Student: The target is a DUF4279 domain-containing protein: MSDVYELTIAVDLRDEISDAELAELSWHLGIGPRPDRLTIVTAFPVVVLDDSDMPVIEDDPRPLLAGRGAAWRVGGVLCSALASRADLPRKGWSLMSRQEMHPDDFDEVGELLRWLAARAHATHVREDGAVGVGFLRFHEAEIPEALRVESGQVRWPA

The starting minibinder is: SDEDYDKFALMFMSVLDLIPKITKEEFKEYIKKLQKEAEEYADFGVFKIALKLLEERFKEKHK

Modelled complex:
Amino acid sequence: MSDVYELTIAVDLRDEISDAELAELSWHLGIGPRPDRLTIVTAFPVVVLDDSDMPVIEDDPRPLLAGRGAAWRVGGVLCSALASRADLPRKGWSLMSRQEMHPDDFDEVGELLRWLAARAHATHVREDGAVGVGFLRFHEAEIPEALRVESGQVRWPA
Amino acid sequence: SDEDYDKFALMFMSVLDLIPKITKEEFKEYIKKLQKEAEEYADFGVFKIALKLLEERFKEKHK
């Protein structure tokens, strides 16, 4: 039995994103290959046992927003999209994603959310000063709750 | 505004939940409502790609 969450990300990013960062973001979204070097979420620690049954930390990079098709528990469909606004006055990128998230992914998704919030267009700054980047819903809950980043920290719903 | 973002995002999530269950005519009505909202509250570029994404997912699911 696993706790599963609906993660919805909706953010307008400024045009201050390098080609390398864009490639890495595209990998997370499942629309591009993994780049040689990771700079957005740089560590995916997992604890494994070595040959002597001693805990050691290994690195297990994985795309965080690449789910597609029918959702398992949260209903509906999983998807991601990234679109350029290069030909518009407010240049940058628009990102939408809907994913199923397991609690094991909270730390890595949190790093990604902080990165997105730091590059979010000013329209995402809410009245309380936090940056709104999406919504999170426990699969058994009816109402999703806003995801906000404040002072470099994700305010996870209770 | 914060209310515009939240309202649109919640409608987007609701339509995504309904894609496996609704008819083409029902989907068109939801998209029309979302387009109207996006025009009135145009602070967010994500509203435009949300509509495209919903259409692509509906086509894929109902292929």

All structures and binding effects here are computed predictions, not measurements. What does M13L/L53A do?

Tutor: Predicted binding is weaker, so the starting design remains the current lead. In the binder's first helix, Met13 touches the target's Thr8, Phe135 and Pro144, whereas leucine meets Thr8 and Arg98. In the third helix, shortening Leu53 to alanine gives up the target's Cys79 and Ala81. Either loss of nonpolar contact could be responsible.

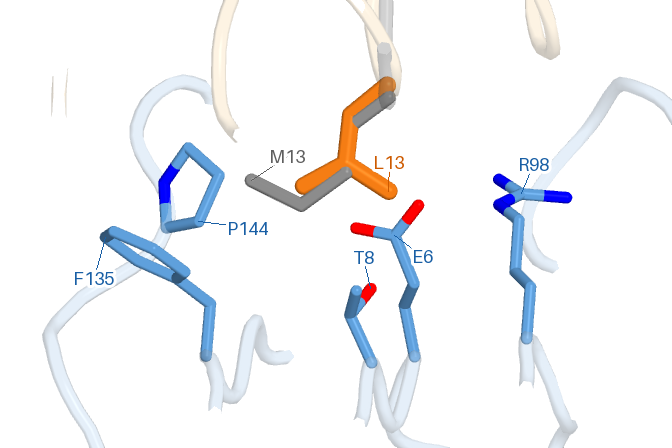
M13L near the target's Thr8, Arg98, Phe135 and Pro144, with the old side chain gray, the new one orange and target residues blue. Throughout, dashed lines are the polar contacts of just the one model drawn; the text follows the consensus of the predictions, so the two can differ.

Student: What about A9L/A50E?

Tutor: The calculation strongly disfavors it and finds no reliable bound arrangement. The binder's Ala9 lies against the target's Phe135, and its Ala50 against the target's Met96. Leucine may crowd the first site, or glutamate may bury a charge at the second.

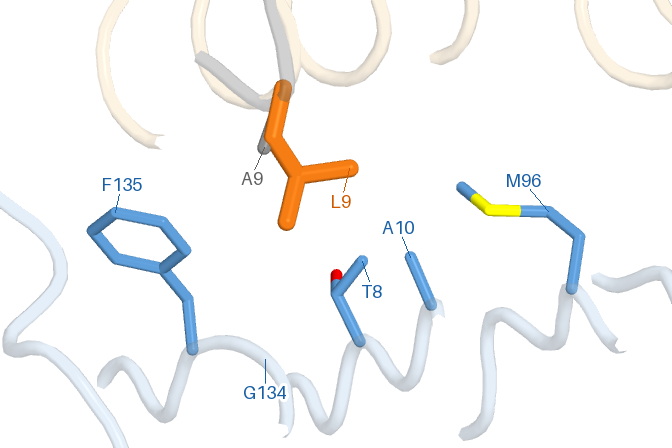
A9L with the target's Thr8, Ala10, Met96 and Phe135.

Student: And L10R/A50Q?

Tutor: This candidate is predicted to diminish binding greatly, and its placement is uncertain. The binder's Leu10 normally covers the target's Phe135 and Pro144. Both substitutions bring polar groups to nonpolar contacts, but their effects cannot be separated here.

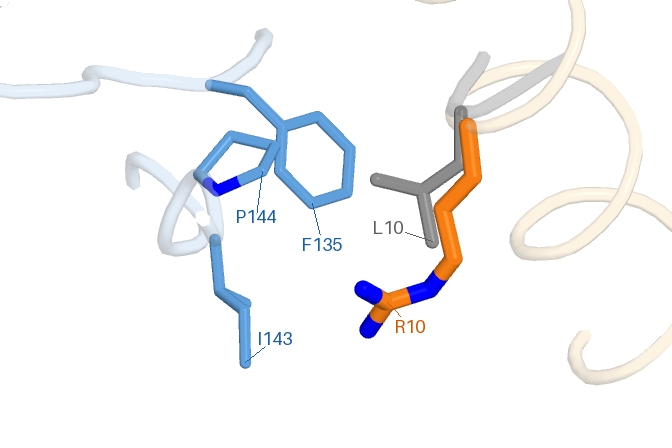
L10R laid onto the earlier design's pose, near the target's Phe135, Ile143 and Pro144.

Student: How does V46T fare?

Tutor: Predicted binding is far weaker, with no dependable complex. Early in the binder's third helix, Val46 nestles against the target's Ala10, Val11, Ser94 and Met96, while its backbone hydrogen-bonds to Asp12. Threonine has nearly the same shape, so the likely cost is burying a hydroxyl in place of a methyl.

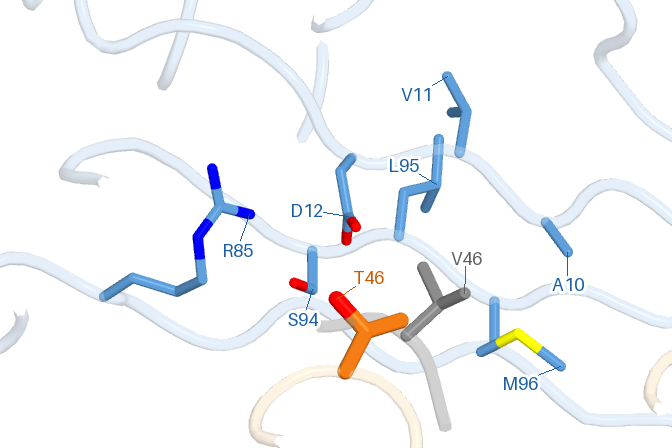
V46T laid onto the earlier design's pose, among the target's Ala10, Val11, Asp12, Ser94 and Met96.

Student: What happens with D2L?

Tutor: It is predicted to be deleterious. Near the binder's N-terminus, Asp2 touches the target's Arg126 and hydrogen-bonds to the backbone of Glu127. Leucine contacts His124 and Arg126 and avoids the repulsion from Glu127, but losing the hydrogen bond apparently matters more.

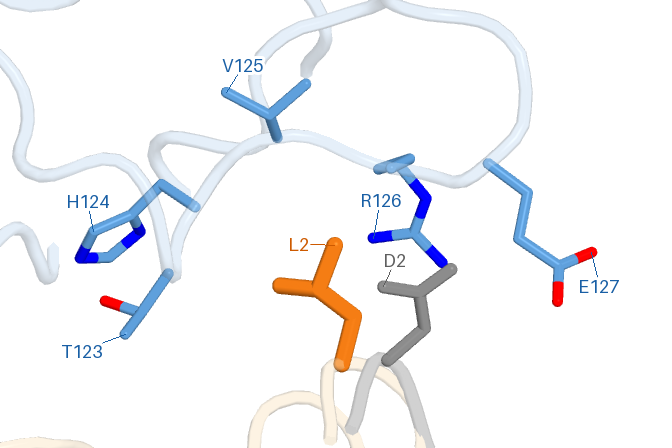
D2L beside the target's His124, Arg126 and Glu127.

Student: And I49L?

Tutor: Predicted binding is stronger, making this the current lead. From the binder's third helix, isoleucine contacts the target's Ala81, Ala83, Ser94 and Met96. Leucine keeps those and adds Leu82 and Leu95. Branching farther from the backbone probably fits these strands better.

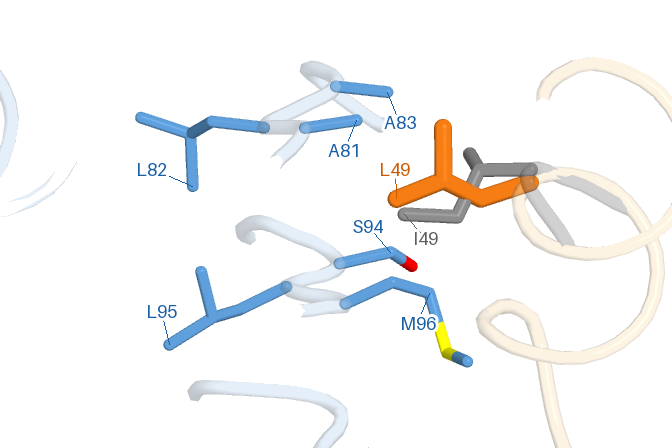
I49L against the target's Ala81, Leu82, Ala83, Ser94, Leu95 and Met96.

Student: What does F12Y/V46Y do?

Tutor: It is predicted to be highly deleterious, leaving no credible docking. The binder's Phe12, which touches the target's Thr8 and Met96, gains a hydroxyl, and its Val46 becomes a large polar ring. Crowding at 46 is plausible, though either substitution could contribute.

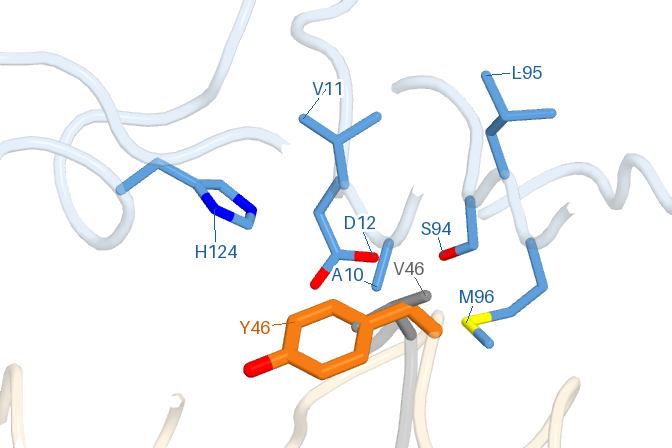
V46Y with the target's Ala10, Val11, Asp12, Ser94 and Met96.

Student: How about Y5H/F44N?

Tutor: The calculation heavily disfavors it. The binder's Tyr5 hydrogen-bonds to the backbone of the target's Ala10 and Gly134, while histidine bonds to Thr123 instead. In the binder's loop, Phe44 rests on the target's Thr123 and His124, but asparagine only grazes Asp12 and Arg90. Shrinking these aromatic side chains may leave that patch poorly covered.

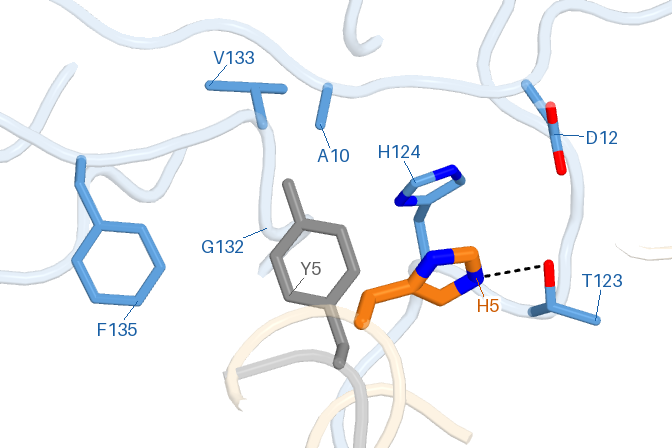
Y5H near the target's Ala10, Thr123 and His124.

Student: And F12L/A42K/V46T/R57L?

Tutor: Predicted binding is much weaker. The binder's Leu12 loses the target's Thr8, and Lys42 finds no lasting partner, although Leu57 settles closer to the target's Val77 and Cys79. Threonine at binder position 46 keeps the backbone hydrogen bond but loses the target's Met96. It is the main suspect, given its predicted harm alone.

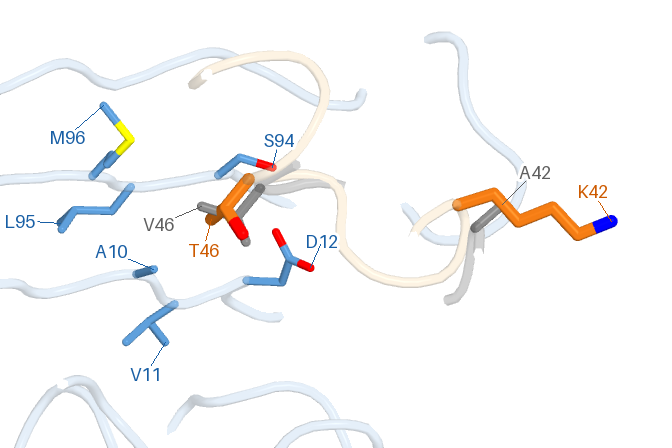
V46T and A42K, with the target's Ala10, Val11, Asp12, Ser94 and Met96.

Student: What about A50M?

Tutor: It is predicted to boost binding and joins I49L in the current lead. Methionine keeps alanine's contact with the target's Met96 and extends to Ala10, although some neighboring contacts drop away. So there is room here, which suggests that any trouble from glutamate or glutamine came from polarity rather than length.

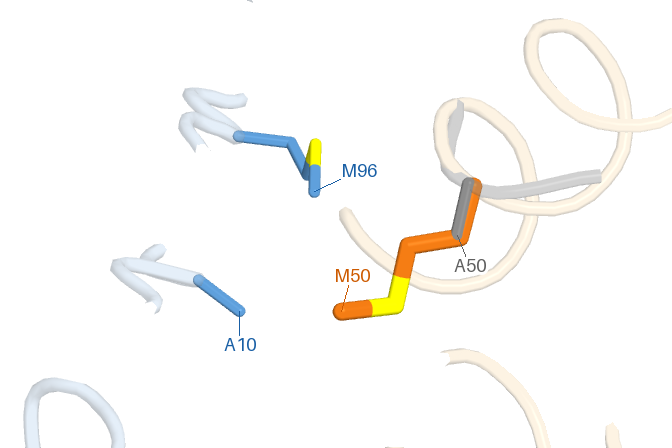
A50M beside the target's Ala10 and Met96.

Student: How does L10R/M13I/L16F/D43Q fare?

Tutor: The calculation favors it, and all four substitutions enter the current lead. The binder's Arg10 leaves the target's Phe135 but touches Ile143 and hydrogen-bonds to the backbone of Pro144. The binder's Phe16 keeps leucine's contact with the target's Arg98 and adds Cys79 and Met96, plus a backbone hydrogen bond to Val77. Binder residues Ile13 and Gln43 keep their predecessors' partners, while Tyr5 loses contacts.

No substitution can take sole credit, but arginine is evidently tolerated at 10, pointing to A50Q as the likelier problem in L10R/A50Q.

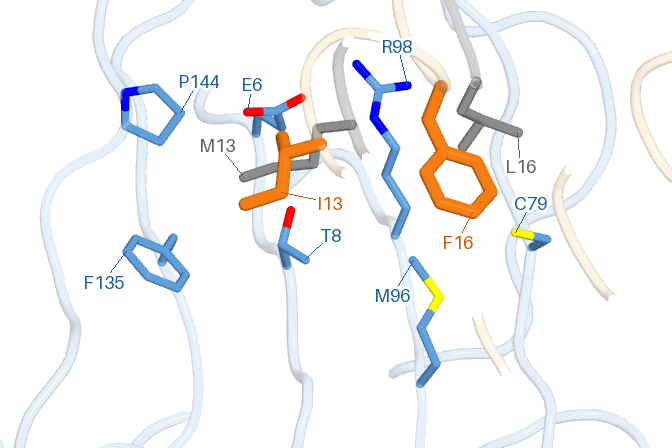
M13I and L16F with the target's Thr8, Cys79, Met96, Arg98 and Phe135.

Student: And S14D?

Tutor: Predicted binding is far weaker. Neither serine nor aspartate at this first-helix position makes sustained contact with the target. Nearby, the binder's Arg10 loses the target's Ile143 and its Ile13 loses the target's Thr8, while its Tyr5 regains contacts. Aspartate may unsettle the helix, but the contacts do not explain so large an effect.

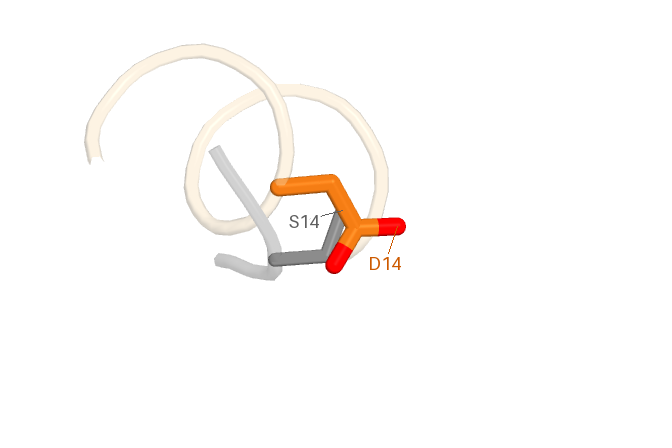
S14D, with no target residue close enough to be drawn.

Student: What does Q43M do?

Tutor: It is predicted to be neutral, so the current lead keeps glutamine. Both loop residues touch the target's Thr123 and hydrogen-bond to Arg90 through their backbone, which probably explains why the side chain matters little.

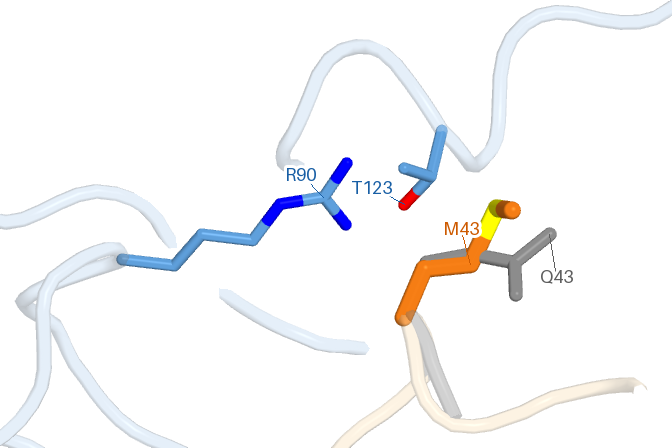
Q43M near the target's Arg90 and Thr123.

Student: How about L53T/R57E?

Tutor: This pair is predicted to be beneficial and is carried into the current lead. The binder's Thr53 keeps leucine's contact with the target's Met96 and trades Ala81 for Cys79. Its Glu57 lies against the target's Val77 and Cys79, as arginine did. Binder residues Ile13 and Val46 gain contacts too, so the whole binder may seat better, though neither substitution is isolated.

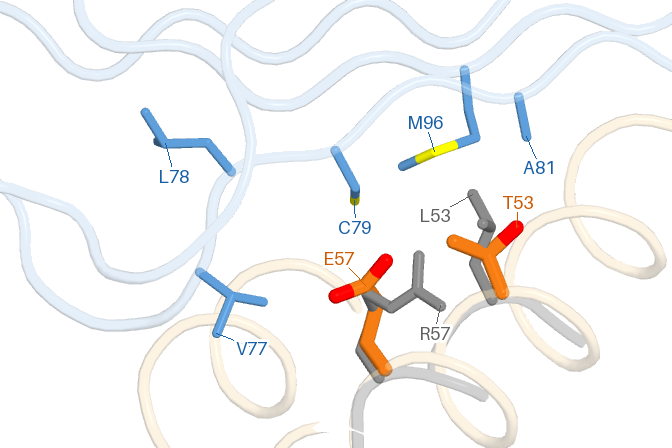
L53T and R57E with the target's Val77, Cys79, Ala81 and Met96.

Student: And D17A?

Tutor: Predicted binding is about the same, and the substitution is not kept. Asp17, in the binder's first helix, forms a salt bridge with the target's Arg98 but sits near the like-charged Glu6. Alanine removes both interactions, which may cancel, and preserves the backbone hydrogen bond to the target's Gly76.

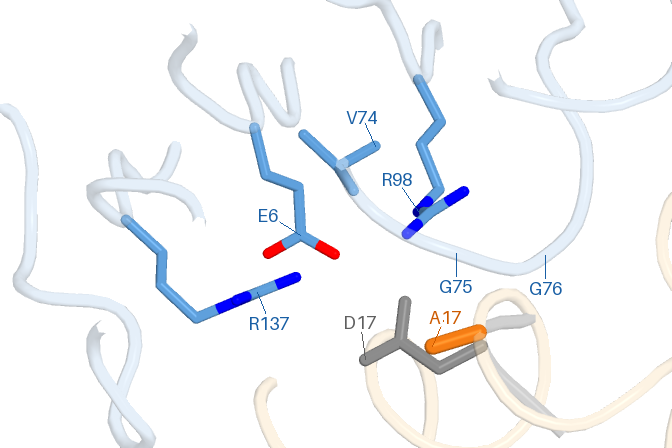
D17A near the target's Glu6, Gly76 and Arg98.

Student: What about D17A/K61L?

Tutor: The calculation finds no real change, so the current lead stands. Ala17 behaves as before. Near the binder's C-terminus, Lys61 has no stable partner, and leucine merely brushes the target's Val77, apparently too lightly to matter.

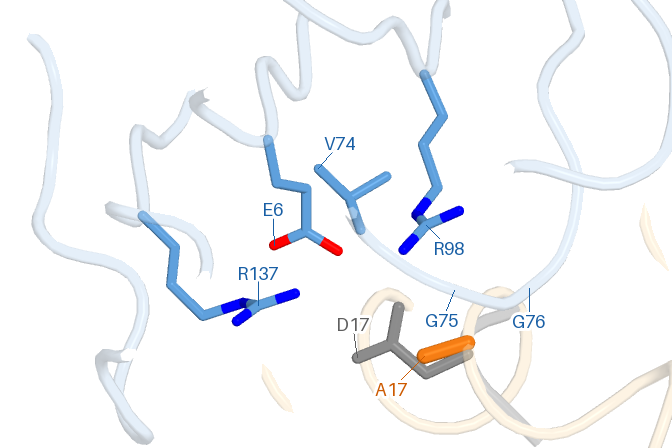
D17A with the target's Glu6, Gly76 and Arg98.

Student: What happens with E60K?

Tutor: It is predicted to be neutral and is not adopted. Neither side chain engages the target from this late position in the third helix, consistent with the charge reversal having little effect.

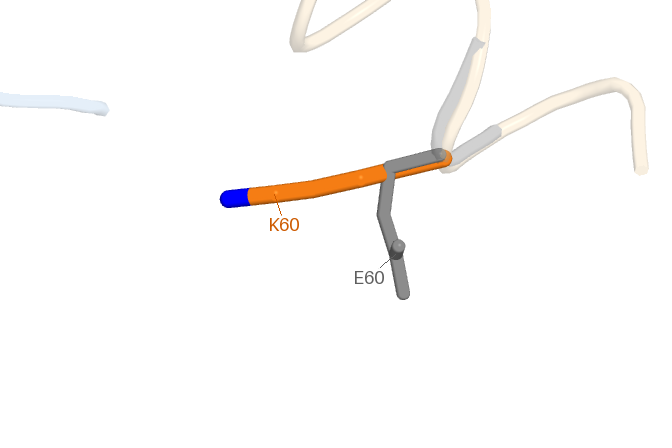
E60K, with no target residue near enough to be shown.

Student: And D17Y?

Tutor: Predicted binding is essentially unchanged, so aspartate stays. Tyrosine gives up the salt bridge, the repulsion and the backbone hydrogen bond, and leans on the target's Val74 and Gly75 instead. The exchange seems roughly even.

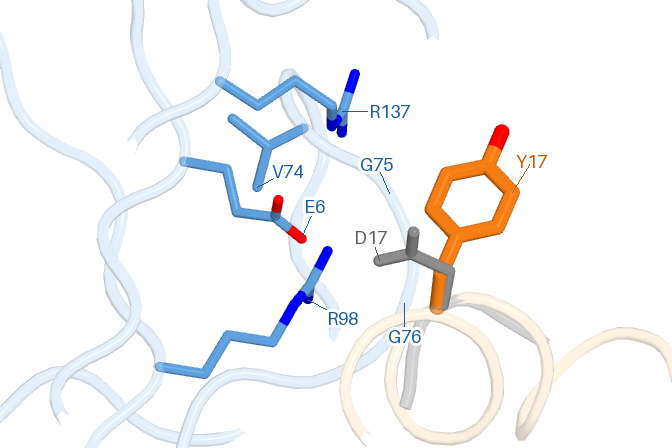
D17Y near the target's Glu6, Val74, Gly75 and Arg98.

Student: How does R10I/F44N/G45A/L49Q fare?

Tutor: It is predicted to diminish binding sharply, with no trustworthy bound structure. Isoleucine cannot reproduce the salt bridge that the binder's Arg10 now makes with the target's Glu145. The binder also loses Phe44's ring, gains a methyl at Gly45 where its backbone bonds to the target's Asp12, and turns the well-packed Leu49 polar. Any of these could contribute.

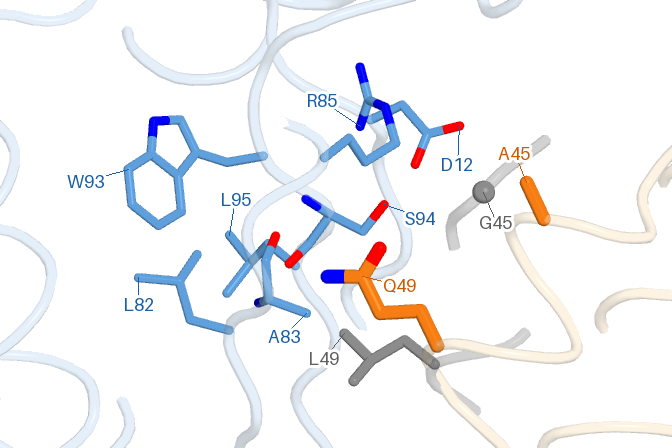
L49Q and G45A laid onto the earlier design's pose, near the target's Asp12, Leu82, Ala83, Ser94 and Leu95.

Student: Which design comes out best overall?

Tutor: The one carrying L10R/M13I/L16F/D43Q/I49L/A50M/L53T/R57E, with a confidently modelled interface and far stronger predicted binding than the start: SDEDYDKFARMFISVFDLIPKITKEEFKEYIKKLQKEAEEYAQFGVFKLMLKTLEEEFKEKHK

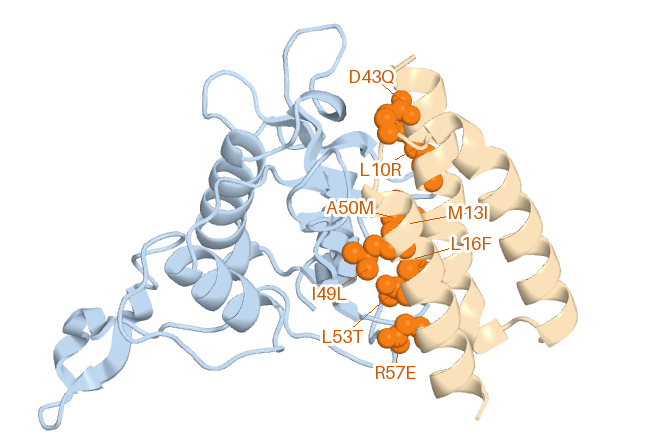
The final complex, with the target pale blue, the binder pale orange and side chains that differ from the start as orange spheres.

Student: So what does this target want from a binder?

Tutor: The predictions favor nonpolar side chains on the target's strands around Ala10, Ala81 to Ala83 and Ser94 to Met96. The clearest evidence is for valine at binder position 46, leucine at 49 and methionine at 50. The binder's Phe44 covers the target's Thr123 and His124, while backbone hydrogen bonds from binder positions 43, 45 and 46 hold the target's Arg90 and Asp12.

In the binder's first helix, the predictions favor Asp2 for its polar contacts with the target's Arg126 and Glu127. The binder's Asp6 also pairs with that arginine, and its Ala9 and Ile13 cover the target's Phe135. Binder residues Arg10, Ile13 and Phe16 are favored as part of a group, as are Thr53 and Glu57, while positions 17, 43, 60 and 61 tolerate the changes tried.

The calculation argues against threonine at 46, leucine at 2 and aspartate at 14. Less certainly, since they appear only in combinations, it also disfavors bulk at 46 and polar side chains at 44, 49 and 50.